Client: The target is an AlpA family phage regulatory protein from Burkholderiaceae.

Target sequence: MFISVLPHPINCPGVRHMKKSTIPDSFPQPSAASTSEPATSLPRIIRMPTLMQMYPVGRTTIYELIKAQKLPRPIALSKRARGWVLAEIEECIAKLKAEAHGD

Starting minibinder: QNPGLFSEAQLRAMSRAELRREARLDRQGLRGYRQEMRDIRRYIRRVARNSGDSARGRSLIRFMREEFRHVLRLFRELRREFRFILMLLAQ

Here is the predicted structure of the unmutated complex.
């Protein structure tokens, strides 16, 4: 099971304060597995295929956006997987779409 | 750093059923990291073909190579745990 990373304020690299550098190996671990709480309140973790479905710009462009700090770097969410916190990606995508439309 | 790796002492304390489950999950994770590394190499080659002569393309390739090395480190750490589990199961 993926490590449940609770997003505090949305960590989008395009914001003024860069919070991705504060996400080291000491991520909060959900020791109390949310067994009976509303499952919809747990942060969802996504991988590259889901990111590409949400923002279909091609993998090369995704890497360019990560390098430009417009998308967060994927992090090791467990010993077996890398990925992103969904809410953080949603915020970054919303900003990218607003920039593309001239908002 | 690869979060959630078990120490040797923790693995030695596991039952054989727990060790088999962890080995199966580790094997799946290793396949995932291996696929990710293959994908990164493929996209490095694509950038090299399309933009390898430009400063922007070279900078992106350098960035993607750093990502590859990070995944390789995670792969190697998980592989070490997996191999230790297999050693315990062979006893």
């Amino acid at each position: 099971m993926f490590i449940s990373v609770l997003p505090h304020p949305i960590n989008c690299p395009g914001v003024r304060h860069m919070k991705k550098s504060t996400i080291p190996d000491s991520f909060p671990q959900p020791s109390a597995a949310s067994t009976s709480e509303p499952a919809t309140s747990l942060p969802r973790i996504i991988r590259m295929p889901t990111l590409m479905q949400m923002y279909p710009v091609g993998r090369t462009t995704i890497y360019e956006l990560i390098k430009a700090q417009k998308l967060p770097r994927p992090i090791a969410l467990s010993k077996r997987a890398r990925g992103w916190v969904l809410a953080e990606i949603e915020e970054c995508i919303a900003k990218l779409k607003a920039e593309a439309h001239g908002d | 750093q690869n979060p959630g790796l078990f120490s040797e002492a923790q693995l030695r304390a596991m039952s054989r059923a727990e060790l088999r489950r962890e080995a199966r999950l580790d094997r799946q994770g290793l396949r995932g990291y291996r696929q990710e590394m293959r994908d990164i190499r493929r996209y490095i080659r694509r950038v090299a073909r399309n933009s390898g002569d430009s400063a922007r393309g070279r900078s992106l390739i350098r960035f993607m190579r750093e990502e590859f090395r990070h995944v390789l480190r995670l792969f190697r750490e998980l592989r070490r745990e997996f191999r230790f589990i297999l050693m315990l199961l062979a006893q």

Consultant: All the structures and binding effects discussed here are computed predictions, not measurements.

Client: The binder's Leu74, in helix 3, rests against target Ala76 and Arg82. Does Leu74 to Asn help or hurt?

Consultant: It is predicted to help. Asn74 hydrogen-bonds to Arg82, and binder Pro3 picks up contact with target Leu77. A polar partner probably suits that arginine better than a greasy one. This variant becomes the best design so far.

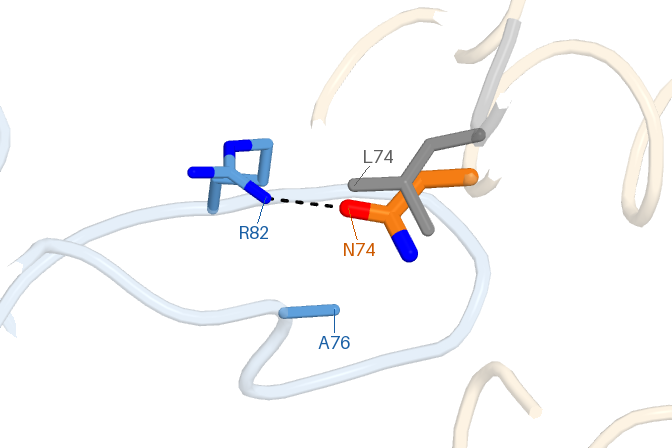
Leu74 to Asn beside target Ala76 and Arg82, with the old side chain gray, the new one orange and target residues blue. The close-ups each come from a single predicted structure, whose polar contacts are dashed; the text follows the consensus of the predictions, so the two can differ.

Client: Binder His70 lies against target Arg73 and hydrogen-bonds to it. Would you expect His70 to Trp to destabilise the complex?

Consultant: Yes, the complex is likely destabilised. Trp70 only grazes target Arg73 and Arg82, so the larger ring seems to give up the hydrogen bond without finding a snug fit. His70 stays.

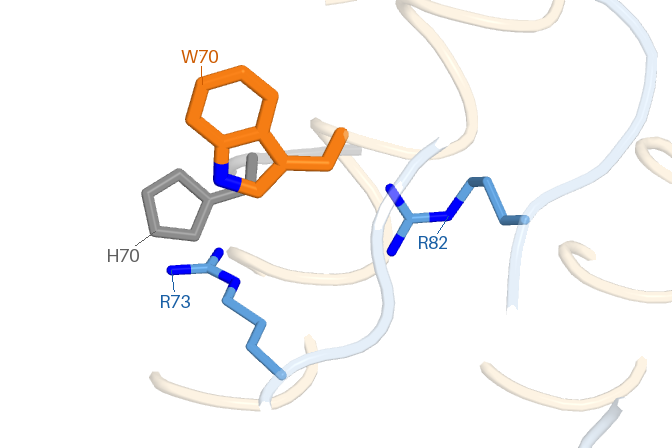
His70 to Trp, with target Arg73 and Arg82.

Client: Binder Glu36 and Arg56 form salt bridges with target Arg82 and Glu64, respectively. With Glu36 to Gln and Arg56 to Lys, is binding tighter or looser than in the best design so far?

Consultant: Far looser, by prediction, so both swaps are dropped. Gln36 hydrogen-bonds to the backbone of Arg82, while Lys56 hardly reaches Glu64. Losing two salt bridges is the likely cause, though their shares cannot be separated.

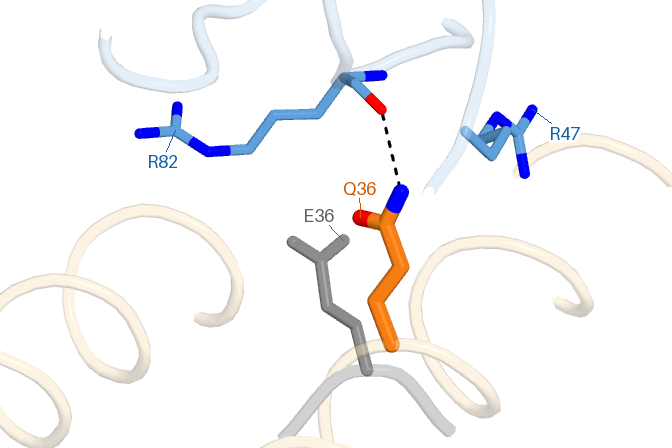
Glu36 to Gln, with target Arg47 and Arg82.

Client: Binder Gly29, in helix 2, just brushes target Arg80. What is the expected outcome of Gly29 to Tyr?

Consultant: Binding is likely much impaired. Tyr29 leans on Arg80, but binder Tyr33 loses its own contact there and its hydrogen bond to the target's Ala81 backbone. Binder Asn2 also loses its bond to the target's Lys79 backbone. The added ring may crowd out better interactions, and Gly29 is kept.

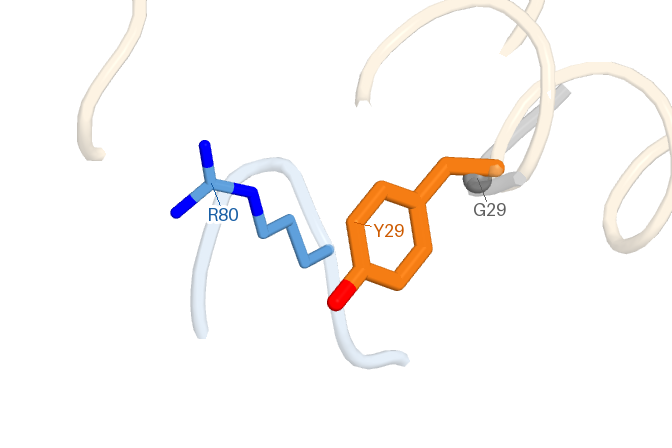
Gly29 to Tyr, with target Arg80.

Client: Binder Arg46, in helix 2, has no lasting contact with the target. Should Arg46 to His go into affinity maturation?

Consultant: It is optional, as predicted binding is about the same. His46 skims target Thr60, while binder Tyr43 loses contact with target Arg59, and binder Leu60 with target Tyr63. Those losses apparently cost little. The swap is not carried forward.

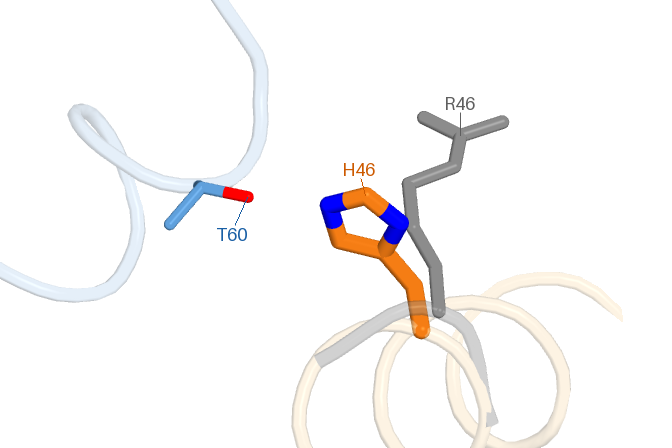
Arg46 to His, with target Thr60.

Client: Gly32, in the same binder helix, also lacks a steady partner. Is Gly32 to Asp a gain or a loss?

Consultant: Seemingly a wash in the predictions. Asp32 forms a salt bridge with target Arg47, and binder Asn74 settles against target Arg82. The contacts don't explain why this brings no benefit. Gly32 remains.

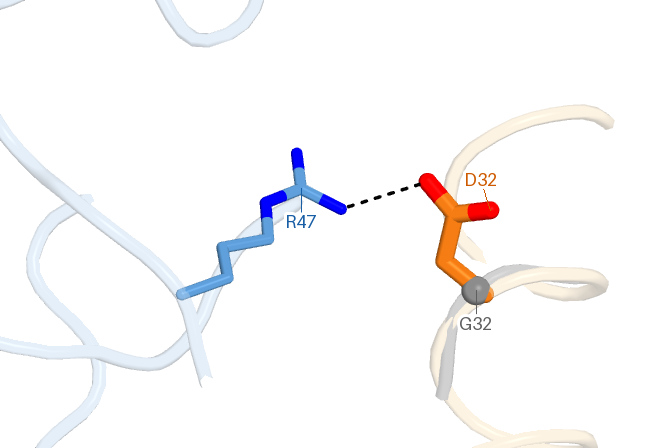
Gly32 to Asp near target Arg47, with the old binder laid onto the new pose.

Client: Binder Tyr43 touches target Arg59, Thr60 and Tyr63, hydrogen-bonding to both the side chain and backbone of Thr60. Binder His70 still bonds to target Arg73. Do Tyr43 to Thr and His70 to Arg together help or hurt?

Consultant: They are predicted to help greatly, making this the best design so far. Thr43 touches only Thr60, and Arg70 lies against Arg73, bringing two positive charges close. Lost hydrogen bonds and neighbouring like charges would normally be drawbacks, so the contacts don't account for the gain, and neither swap can take the credit alone.

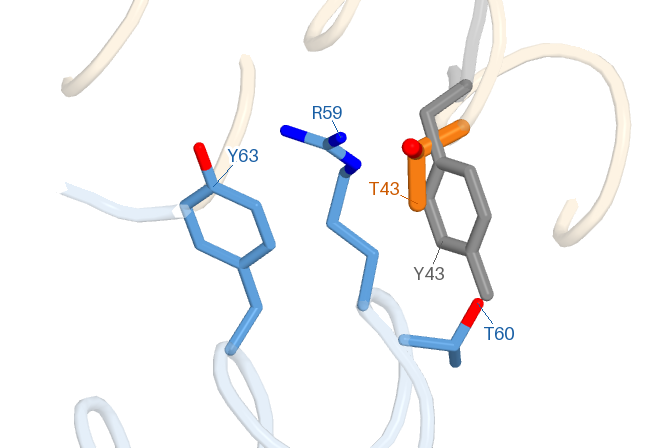
Tyr43 to Thr, with target Arg59, Thr60 and Tyr63.

Client: Leu5, in the binder's opening loop, sits against target Lys79. Would Leu5 to Ala destabilise the complex?

Consultant: No, predicted stability stays about the same. Ala5 scarcely reaches Lys79, but binder Tyr33 gains contact with that lysine, which may compensate. Leu5 is retained.

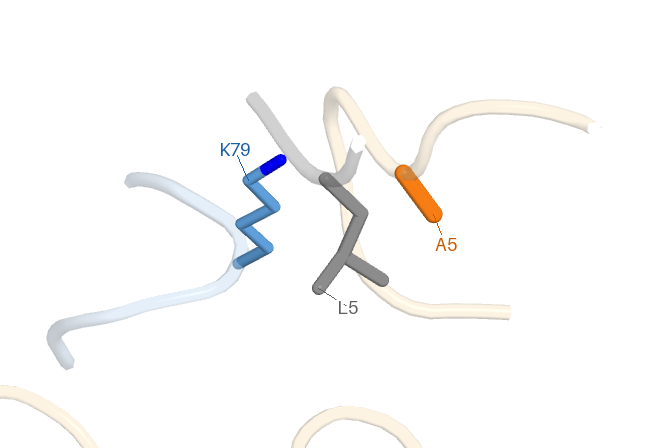
Leu5 to Ala, with target Lys79.

Client: Next door, binder Phe6 only grazes target Lys79. Does the Phe6 to Tyr variant bind more tightly or more loosely?

Consultant: Neither; it is expected to bind about as well. Tyr6 makes the same glancing contact, so its hydroxyl appears to add nothing. Phe6 stays.

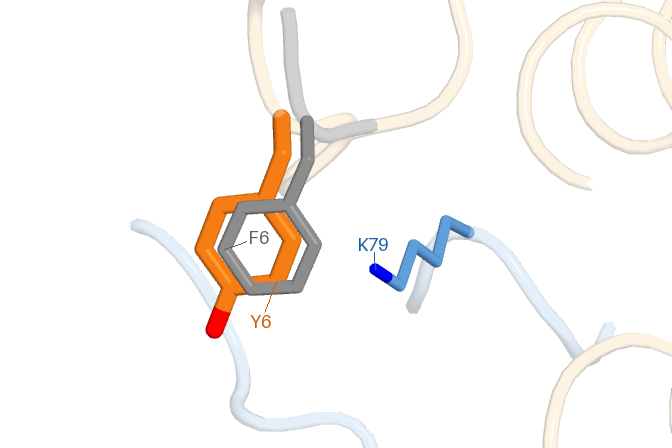
Phe6 to Tyr, with target Lys79.

Client: Binder Asp26, in helix 2, forms a salt bridge with target Arg80. How should Asp26 to Ala compare with the best design so far?

Consultant: Binding is predicted to be impaired. Ala26 hardly meets Arg80, and binder Tyr33 no longer nestles against target Ala81. A methyl group cannot pair with a positive charge, which probably explains the loss. Asp26 is kept.

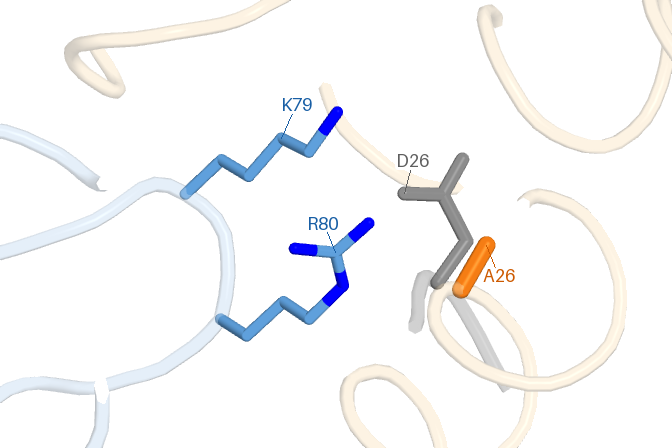
Asp26 to Ala, with target Lys79 and Arg80.

Client: In helix 3, binder Ser59 hydrogen-bonds to target Lys67, and binder Arg70 adjoins target Arg73. Should Ser59 to Gly with Arg70 to Met go into affinity maturation?

Consultant: The pair is optional, since modelled binding seems unaffected. Gly59 gives up the hydrogen bond, while Met70 keeps contact with Arg73 without the like charge. A loss and a gain may cancel, or both may be minor. Neither swap is adopted.

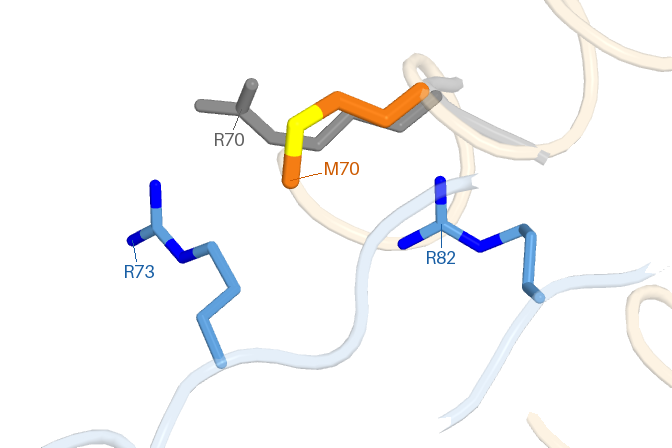
Arg70 to Met, with target Arg73 and Arg82.

Client: Binder Tyr33 hydrogen-bonds to the target backbone at Lys79 and Ala81, and lies along Arg80, Ala81 and Arg82. Binder Leu78 touches target Lys79 and Arg80. Is Tyr33 to Glu with Leu78 to Gln a gain or a loss?

Consultant: A predicted loss. Glu33 keeps only the Arg82 contact, and Gln78 bonds to the Lys79 backbone. Helix 2 gains other contacts with Lys79 and Arg80, but binder Asn2 and Leu5 let go of Lys79. This stretch may need close packing as well as charge, though either swap could be responsible. Both are dropped.

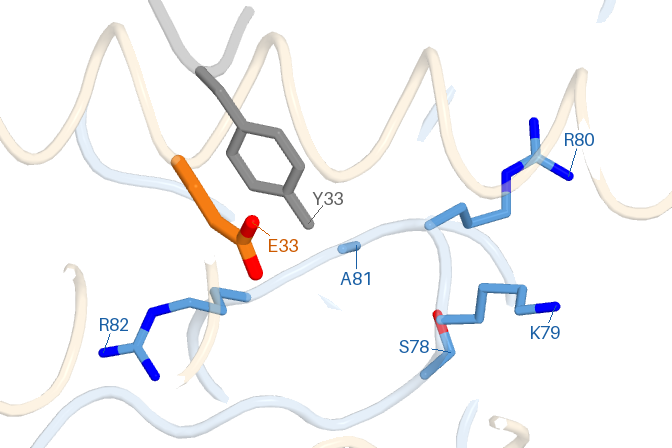
Tyr33 to Glu, with the target stretch from Ser78 to Arg82.

Client: Binder Glu36 rests against target Arg82 in a salt bridge. Does Glu36 to Lys help or hurt?

Consultant: It is predicted to hurt badly. The variant cannot be placed reliably on the target, so its contacts are unknown. Repulsion between the lysine and Arg82 is a plausible cause. Glu36 stays.

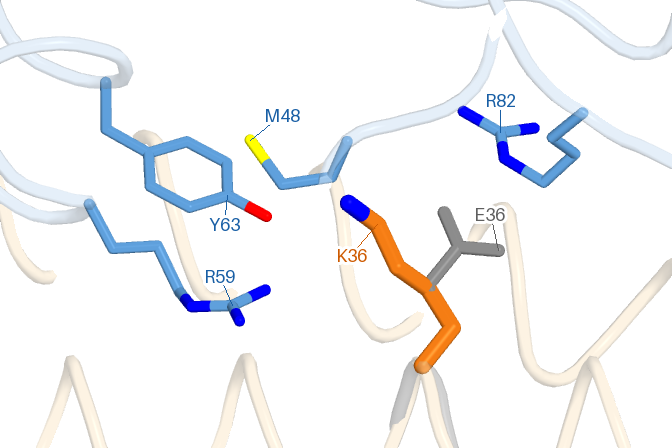
Glu36 to Lys, laid onto the earlier design's pose, with target Met48, Arg59, Tyr63 and Arg82.

Client: Binder Gly32 has no steady partner, while binder Met64 sits against target Tyr63. Would you expect Gly32 to Asn with Met64 to Leu to destabilise the complex?

Consultant: Yes, severely, according to the prediction, and no trustworthy bound arrangement emerges. Position 32 tolerates Asp in an earlier design, which hints that branched leucine fits Tyr63 less well than flexible methionine, but no variant isolates that swap. Neither is kept.

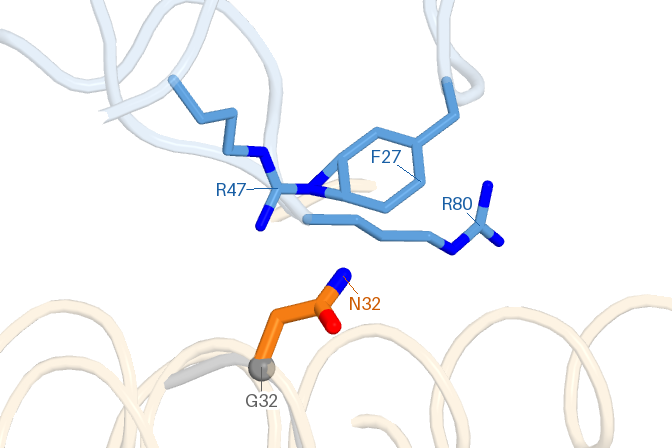
Gly32 to Asn, laid onto the earlier design's pose, with target Phe27, Arg47 and Arg80.

Client: Back at binder Phe6, with its faint touch on target Lys79, does Phe6 to Leu tighten or loosen binding?

Consultant: Neither, by prediction. Leu6 is just as peripheral, which fits the tyrosine result and suggests this side chain contributes little to the interface. Phe6 remains.

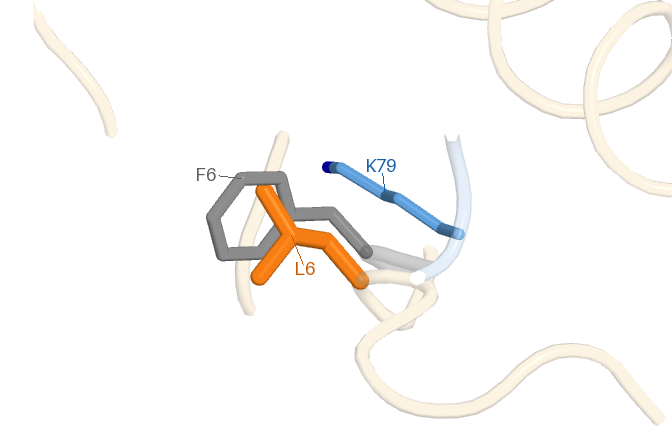
Phe6 to Leu, with target Lys79.

Client: Binder Phe63, in helix 3, presses against Ile66 and Lys67 on a target helix. What is the expected outcome of Phe63 to Thr?

Consultant: Binding is likely much impaired. Thr63 reaches Lys67 but not Ile66, and the binder shifts on the target. Binder Ser59 loses its hydrogen bond to Lys67, and binder Glu67 its packing against target Arg73. The large nonpolar ring probably holds this helix in place, and Phe63 is retained.

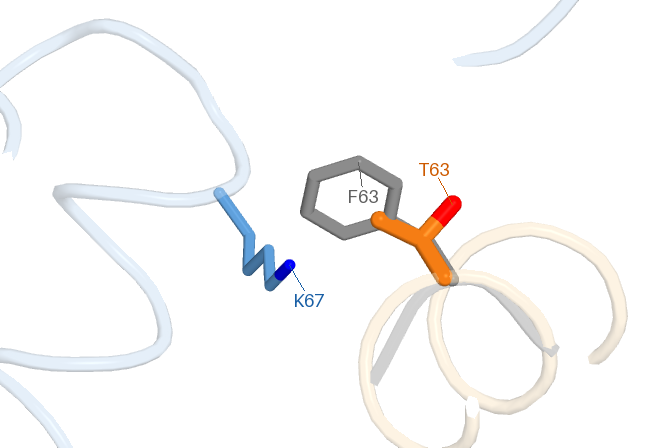
Phe63 to Thr near target Lys67, with the old binder laid onto the new pose.

Client: Which design is best overall?

Consultant: The one carrying Leu74 to Asn, Tyr43 to Thr and His70 to Arg. It is predicted to bind far better than the start, and its interface is modelled with confidence.

Final sequence: QNPGLFSEAQLRAMSRAELRREARLDRQGLRGYRQEMRDIRRTIRRVARNSGDSARGRSLIRFMREEFRRVLRNFRELRREFRFILMLLAQ

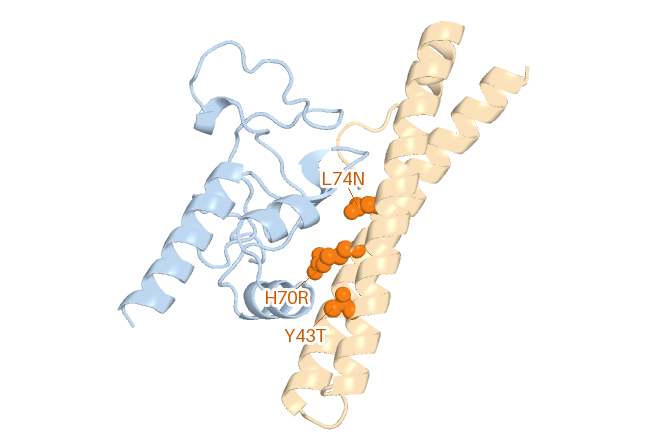
The whole final complex, with the target pale blue, the binder pale orange and side chains that differ from the start as orange spheres.

Client: What does this target want from a binder?

Consultant: The predictions favor acidic side chains facing its basic stretch from Lys79 to Arg82. The clearest cases are binder Glu36 opposite Arg82 and binder Asp26 opposite Arg80, while at binder position 74 polar Asn suits Arg82 better than Leu. They also favor a large nonpolar side chain, Phe63, against target Ile66 and Lys67.

The binder's Tyr33, Arg56, Met64 and Leu78 look worth preserving, although that evidence comes from paired swaps. Thr43 and Arg70 are likewise favored as a pair, for reasons the contacts leave unclear. Binder positions 5, 6 and 46 tolerate the replacements tried.

The predictions argue against removing or reversing the key negative charges, shrinking Phe63, or introducing bulky Tyr at binder position 29 or Trp at 70. An extra salt bridge is no guarantee of improvement, so they favor protecting the established charge pairs and the packing around them.